Designing a minibinder against acylphosphatase

A tryptophan supplies the only aromatic side chain in this site on a gammaproteobacterial acylphosphatase, where a helix runs alongside strands. The binder is a helical protein of 91 residues. All structures and outcomes here are computed, reflecting how good each modelled interface looks, and none has been checked by experiment.

Target sequence: MTKRTIRVRVSGHVQGVGYREFVRRHAERWGLTGHAINQDDGAVEVIACGEATAIAELIDLLWEGPPAADVIEVSVEEATLIAPASFTTS

Starting binder: LSEEIRLFIRRMGEMAEGSPLMLAFLRAFIRIAKSGNLRSAQVFRETVSDVYEDPETPEDFREFLEVMLEALDVLIPELEREDARRRGLLQ

Predicted starting complex, target first:
Amino acid sequence: MTKRTIRVRVSGHVQGVGYREFVRRHAERWGLTGHAINQDDGAVEVIACGEATAIAELIDLLWEGPPAADVIEVSVEEATLIAPASFTTS
Amino acid sequence: LSEEIRLFIRRMGEMAEGSPLMLAFLRAFIRIAKSGNLRSAQVFRETVSDVYEDPETPEDFREFLEVMLEALDVLIPELEREDARRRGLLQ
């Protein structure tokens, strides 16, 4: 039951296509907390905290995105941020 | 992708048949391998290792994860060499 926190930068055509809500819905189902935030340069930043199994499932999900998204890159980094209490979007 | 990594993907794909969770892990591995992103591969390896070491992980899943860790241990040095080659550090 080891919790892990990652920070992910997702680039491509990922804003204005329902990407953040898509991520939030699946993250919530898997018991992950964190956030998905639009970046000024068009990317989405995802912070996710939870069980390692759920984190691996999330990484796979981030590459697919909703039907309208065109994901070009998913860069996963180790995060040192304090774990959030829930999963939010901005 | 190197031929060695392609063989690991085939082997893991056969093991993952019928298991949505194993398929999710395999797809994540494939995406990371194709991205060429060393840091993403390193973080993913830590994530896989955590699941592998969890005593509650089912034995068939643990066997699958062991193969994936072997694949990552081949992939990560390949990514390190490609990174060094692009920077002109190796012939």
């Amino acid at each position: 039951m080891t919790k892990r926190t990652i920070r992910v930068r997702v680039s491509g055509h990922v804003q204005g296509v329902g990407y953040r809500e898509f991520v939030r819905r699946h993250a919530e189902r898997w018991g992950l907390t964190g956030h998905a935030i639009n970046q000024d340069d068009g990317a989405v930043e995802v912070i996710a905290c939870g069980e390692a199994t759920a984190i691996a499932e999330l990484i796979d999900l981030l590459w697919e995105g909703p039907p309208a998204a065109d994901v070009i890159e998913v860069s996963v980094e180790e995060a040192t941020l304090i774990a959030p209490a829930s999963f939010t979007t901005s | 992708l190197s031929e060695e990594i392609r063989l690991f993907i085939r082997r893991m794909g056969e093991m993952a048949e019928g298991s949505p969770l194993m398929l999710a892990f395999l797809r994540a591995f494939i995406r990371i391998a194709k991205s060429g992103n060393l840091r993403s591969a390193q973080v993913f390896r830590e994530t896989v290792s955590d699941v592998y070491e969890d005593p509650e992980t089912p034995e068939d899943f643990r066997e699958f994860l062991e193969v994936m860790l072997e694949a990552l241990d081949v992939l990560i040095p390949e990514l390190e060499r490609e990174d060094a080659r692009r920077r002109g550090l190796l012939q």

The binder's second and third helices face the target's helix, from A52 to W63, and its strand residues R4 and S75 to E78. Each design is built from, and compared with, the best so far, called the current lead. Replacements are always in the binder.

1. What does V51L do in the third helix? Prediction: affinity falls sharply. V51 rests against the target's A52 and T53, whereas the leucine version has no reliable placement. Both side chains are hydrophobic, so leucine's longer reach or different branching may be the difficulty.

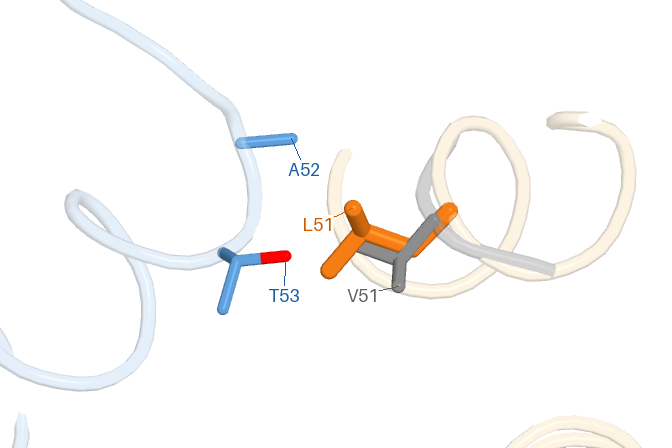
V51L beside target A52 and T53, with the old side chain gray, the new one orange and target residues blue. Only one of the repeated predictions is pictured each time, with dashes for its possible hydrogen bonds; the text counts only contacts that most of the models share.

2. How about R31M+N37R, in the second helix and the following loop? Prediction: this design ranks far worse. R31 lies against target W63, and N37 hydrogen-bonds to target S75. With both replaced, no dependable complex emerges, and either change could be responsible.

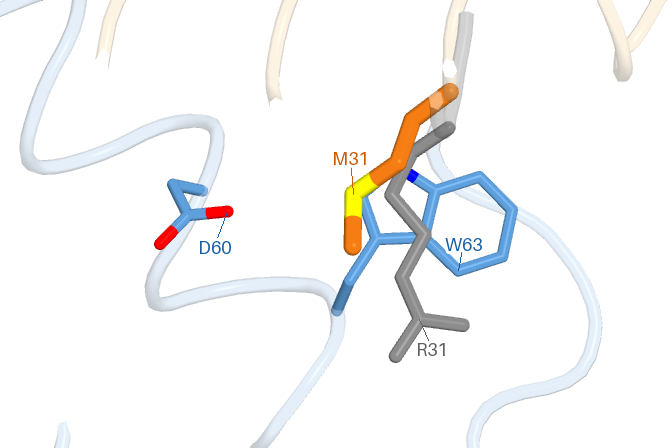
R31M with target D60 and W63.

3. What follows from L21Y+F44Y, a tyrosine on each contacting helix? Prediction: binding is weaker. L21 meets target T53 and E57, while F44 only grazes A56 and I59. The variant's position is uncertain. Added bulk at 21 or a new hydroxyl at 44 might fit poorly.

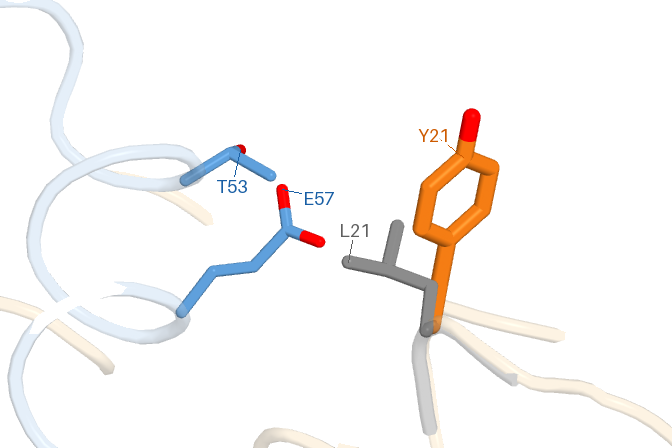
L21Y with target T53 and E57.

4. Suppose the third helix takes D50Y? Prediction: the design comes out behind. D50 forms a salt bridge with target R4, and with tyrosine the binder finds no convincing position. A neutral ring probably cannot stand in for that charge pairing.

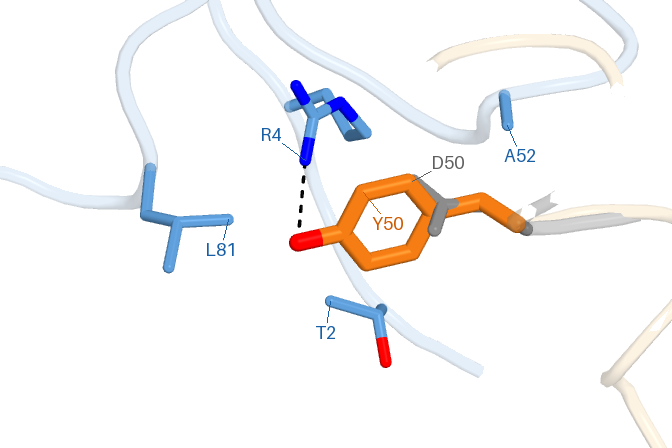
D50Y among target T2, R4, A52 and L81.

5. What happens with E46Y+D50A, a turn apart on that helix? Prediction: affinity falls steeply. Both original acids pair with target R4, although E46 also sits near the like charge of target E78. The variant cannot be placed reliably, plausibly because R4 loses its partners, though the individual effects are not separated.

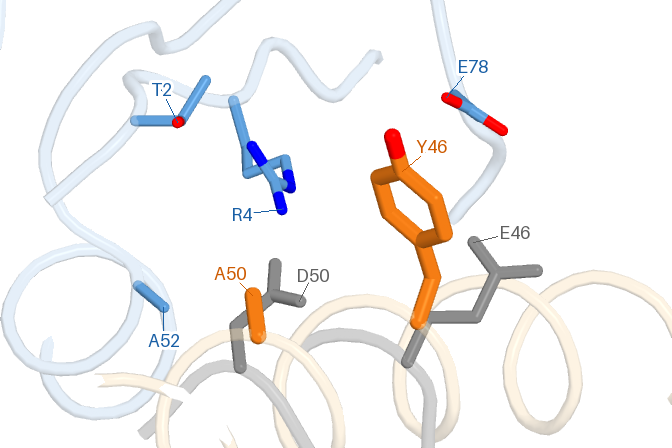
E46Y+D50A with target T2, R4, A52 and E78.

6. Does R31K, one positive residue for another, make a difference? Prediction: it is a poorer binder. Arginine's contact with target W63 gives way to an uncertain arrangement. Charge alone seems insufficient, and arginine's flat guanidinium group may suit the tryptophan ring better than lysine's amine does.

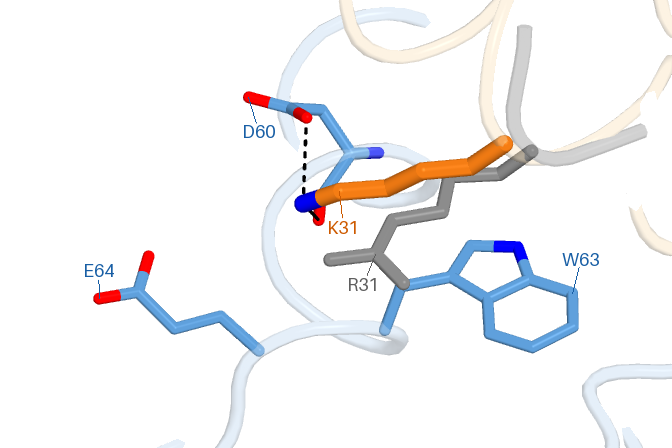
R31K near target D60, W63 and E64.

7. Where does A28N, in the second helix, leave the design? Prediction: far behind. Alanine's methyl group sits against target D60, and asparagine yields no trustworthy complex. The helices may approach too closely here for a larger side chain.

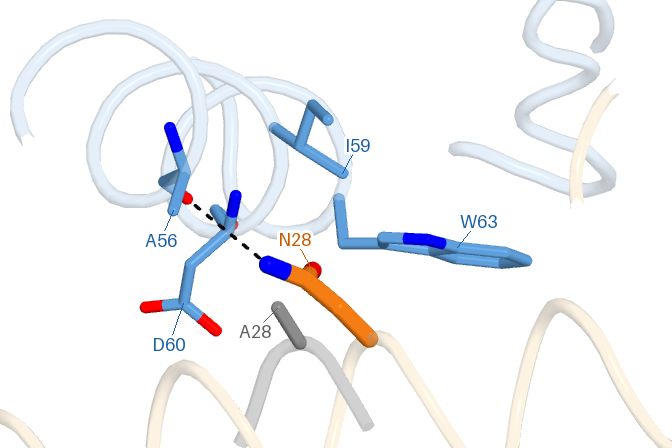
A28N with target A56, I59, D60 and W63.

8. What of I9V+L89E, in the first and fourth helices? Prediction: the design ranks far better and becomes the current lead. Neither position makes steady contact with the target before or after, so contacts do not explain the gain. Both replacements carry forward, their separate contributions unknown.

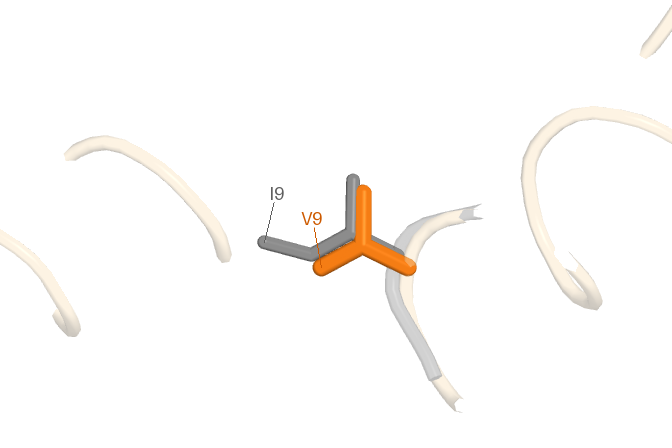
I9V, with no target residue close enough to draw.

9. How does R31W+S40R+T47F fare, spanning both contacting helices? Prediction: binding is much weaker. In the current lead, R31 touches target W63 and forms a salt bridge with E64. Binder S40 hydrogen-bonds to the backbone of target V76, and T47 nestles against target A52, I55 and A56. The enlarged side chains leave no credible docking, perhaps through crowding, but none can be singled out.

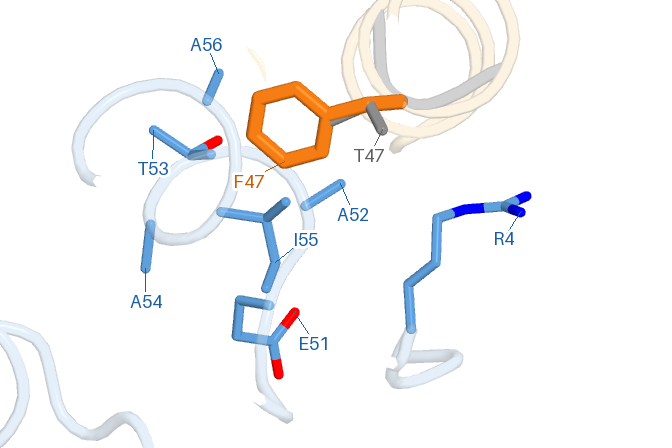
T47F with nearby target residues including R4, A52, I55 and A56.

10. And V43L+D50E, which lengthens each side chain by one carbon? Prediction: a much poorer binder. V43 lies on target V76 and E77, while D50 both touches and pairs with target R4. The variant's placement is unresolved although its chemistry is similar, suggesting that geometry matters at one or both positions.

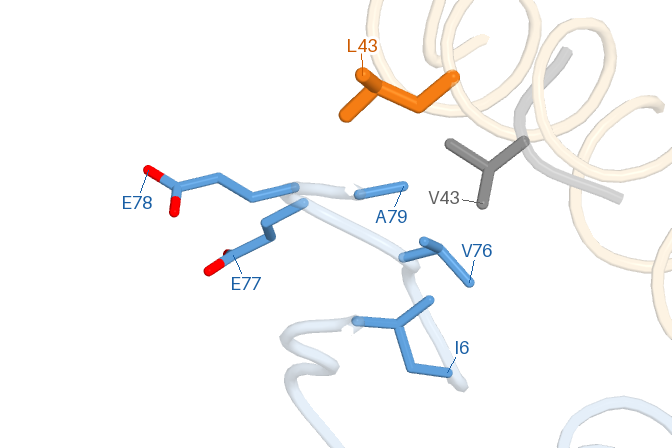
V43L with target I6, V76, E77, E78 and A79.

11. What if the second helix carries A28R? Prediction: affinity falls a long way. Arginine could in principle pair with target D60, which A28 touches, yet no well-defined complex appears. As with asparagine, lack of room is a likely explanation.

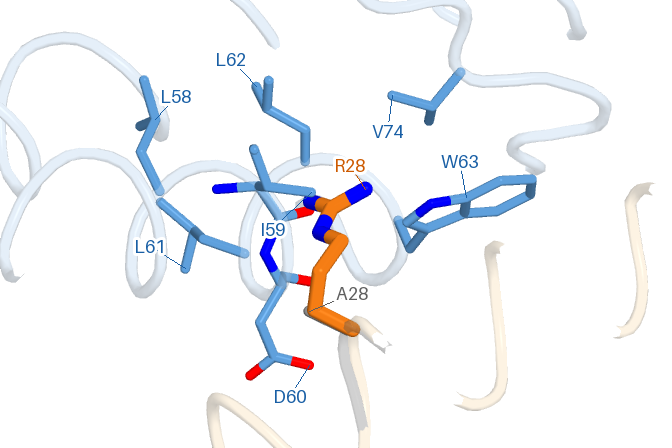
A28R amid target residues including I59, D60, W63 and V74.

12. What comes of R27E, a charge reversal next door? Prediction: it ranks far worse. R27 leans on target D60 and forms a salt bridge with it. E27 has no lasting target contact, and the binder adopts a different pose, consistent with attraction turning into repulsion.

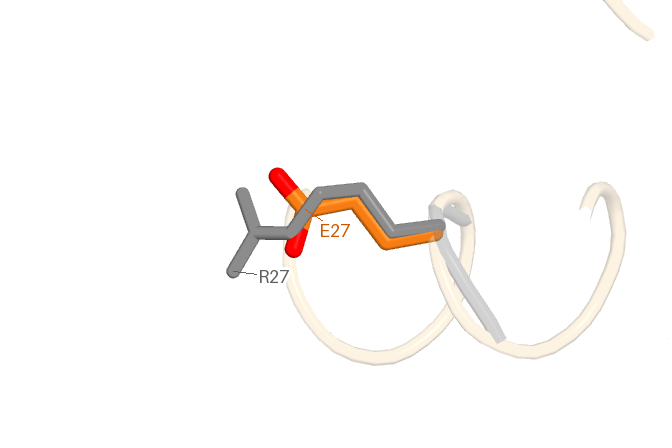
R27E, with no target residue near enough to show.

13. How do the replacements F25M+S40D+E46H act together? Prediction: the design comes out far behind. F25 covers target T53 and A56, S40 bonds to the backbone of target V76, and E46 pairs with target R4. The variant has no reliable orientation. Packing, hydrogen bonding and charge could all be affected, so the cause stays open.

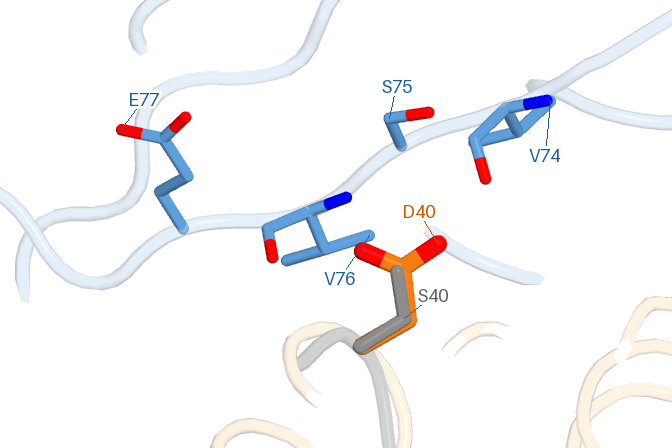
S40D with target V74, S75, V76 and E77.

14. What does V43Y bring to the third helix? Prediction: much weaker binding. Valine fits against target V76 and E77, but with tyrosine the model settles on no clear arrangement. Together with the design containing V43L, this suggests a preference for a compact side chain against the strand.

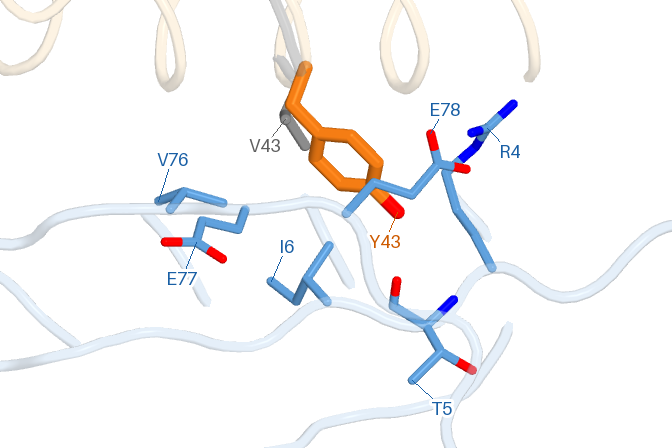
V43Y near target residues including R4, I6, V76, E77 and E78.

15. What is the effect of A24S, adding a hydroxyl to the second helix? Prediction: affinity rises greatly, and this design becomes the current lead. Alanine only brushes target D60, whereas serine hydrogen-bonds to it. A small donor apparently reaches the carboxylate without crowding its surroundings.

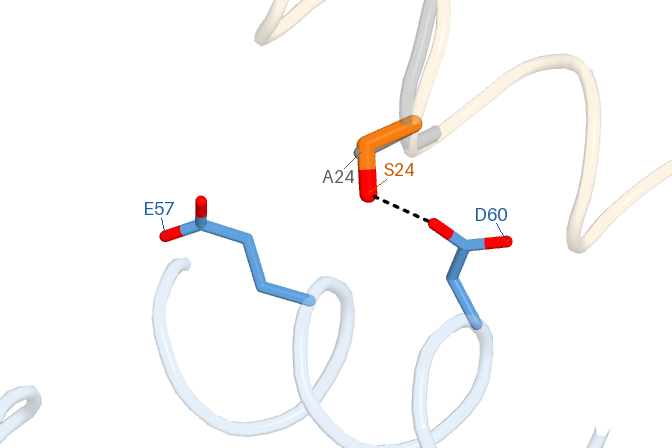
A24S with target E57 and D60.

16. Where does E17R+E46A+T47V land, altering a loop and the third helix? Prediction: it comes out ahead, and all three replacements join the current lead. Loop position 17 has no steady target contact either way. E46 by now only skims target R4, as does A46. V47 keeps threonine's packing against target A52, I55 and A56 but no longer touches R4. Exchanging a hydroxyl for a methyl may suit that nonpolar patch, and a less negative binder may suit the acidic site, but no replacement is isolated.

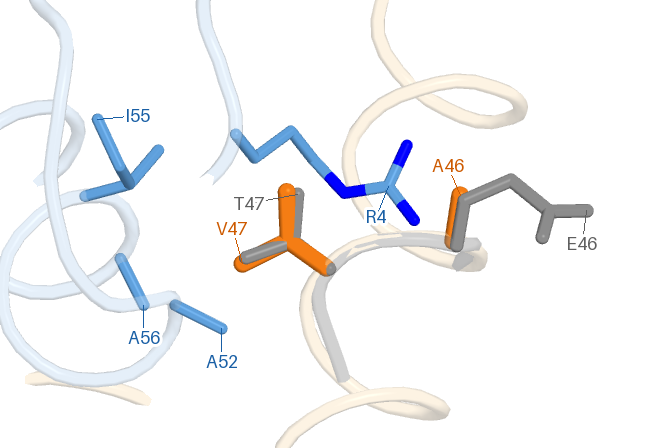
E46A+T47V with target R4, A52, I55 and A56.

17. What does S40D do by itself? Prediction: it gives a far poorer binder. Serine rests on target V76 and hydrogen-bonds to its backbone, while aspartate leaves the docking in doubt. Its larger, charged side chain cannot normally donate a hydrogen bond, which may make it a poor match for this strand.

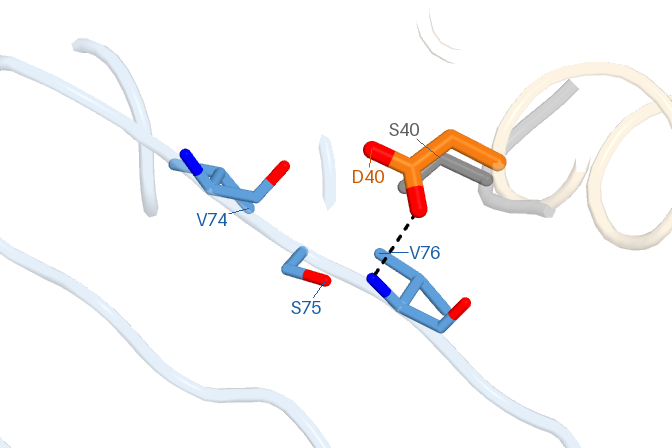
S40D beside target V74, S75 and V76.

The best design overall is design 16, which carries I9V+E17R+A24S+E46A+T47V+L89E. It ranks far better than the starting binder, and its interface is predicted with confidence.

Final binder: LSEEIRLFVRRMGEMARGSPLMLSFLRAFIRIAKSGNLRSAQVFRAVVSDVYEDPETPEDFREFLEVMLEALDVLIPELEREDARRRGELQ

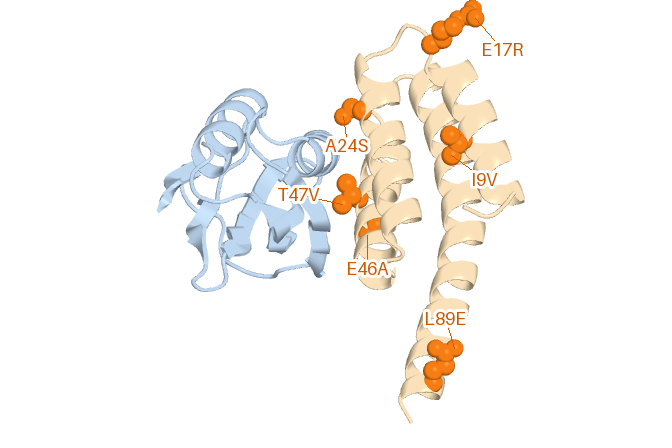
The whole final complex, with the target pale blue, the binder pale orange and side chains that differ from the start as orange spheres.

What, then, does this target want? Along its helix, the predictions favor surrounding target D60 with a small hydrogen-bond donor at binder position 24, a positive arginine at 27 and a tiny alanine at 28. Against target W63 they prefer arginine at 31, even over lysine. Hydrophobic L21, F25, V47 and V51 on the binder cover the target's stretch from A52 to E57, with compact, branched side chains apparently suiting 47 and 51.

Along the strands, the favored design keeps serine at 40 for the backbone of target V76, valine at 43 for packing and aspartate at 50 for target R4, with binder N37 hydrogen-bonding to target S75. The acid at 46 appears dispensable, at least in the final combination. The predictions argue against extra bulk at 28, 43 or 51, an acid at 27 or 40, and loss of the charge at 50. They also favor I9V+L89E, so positions away from the interface deserve attention too.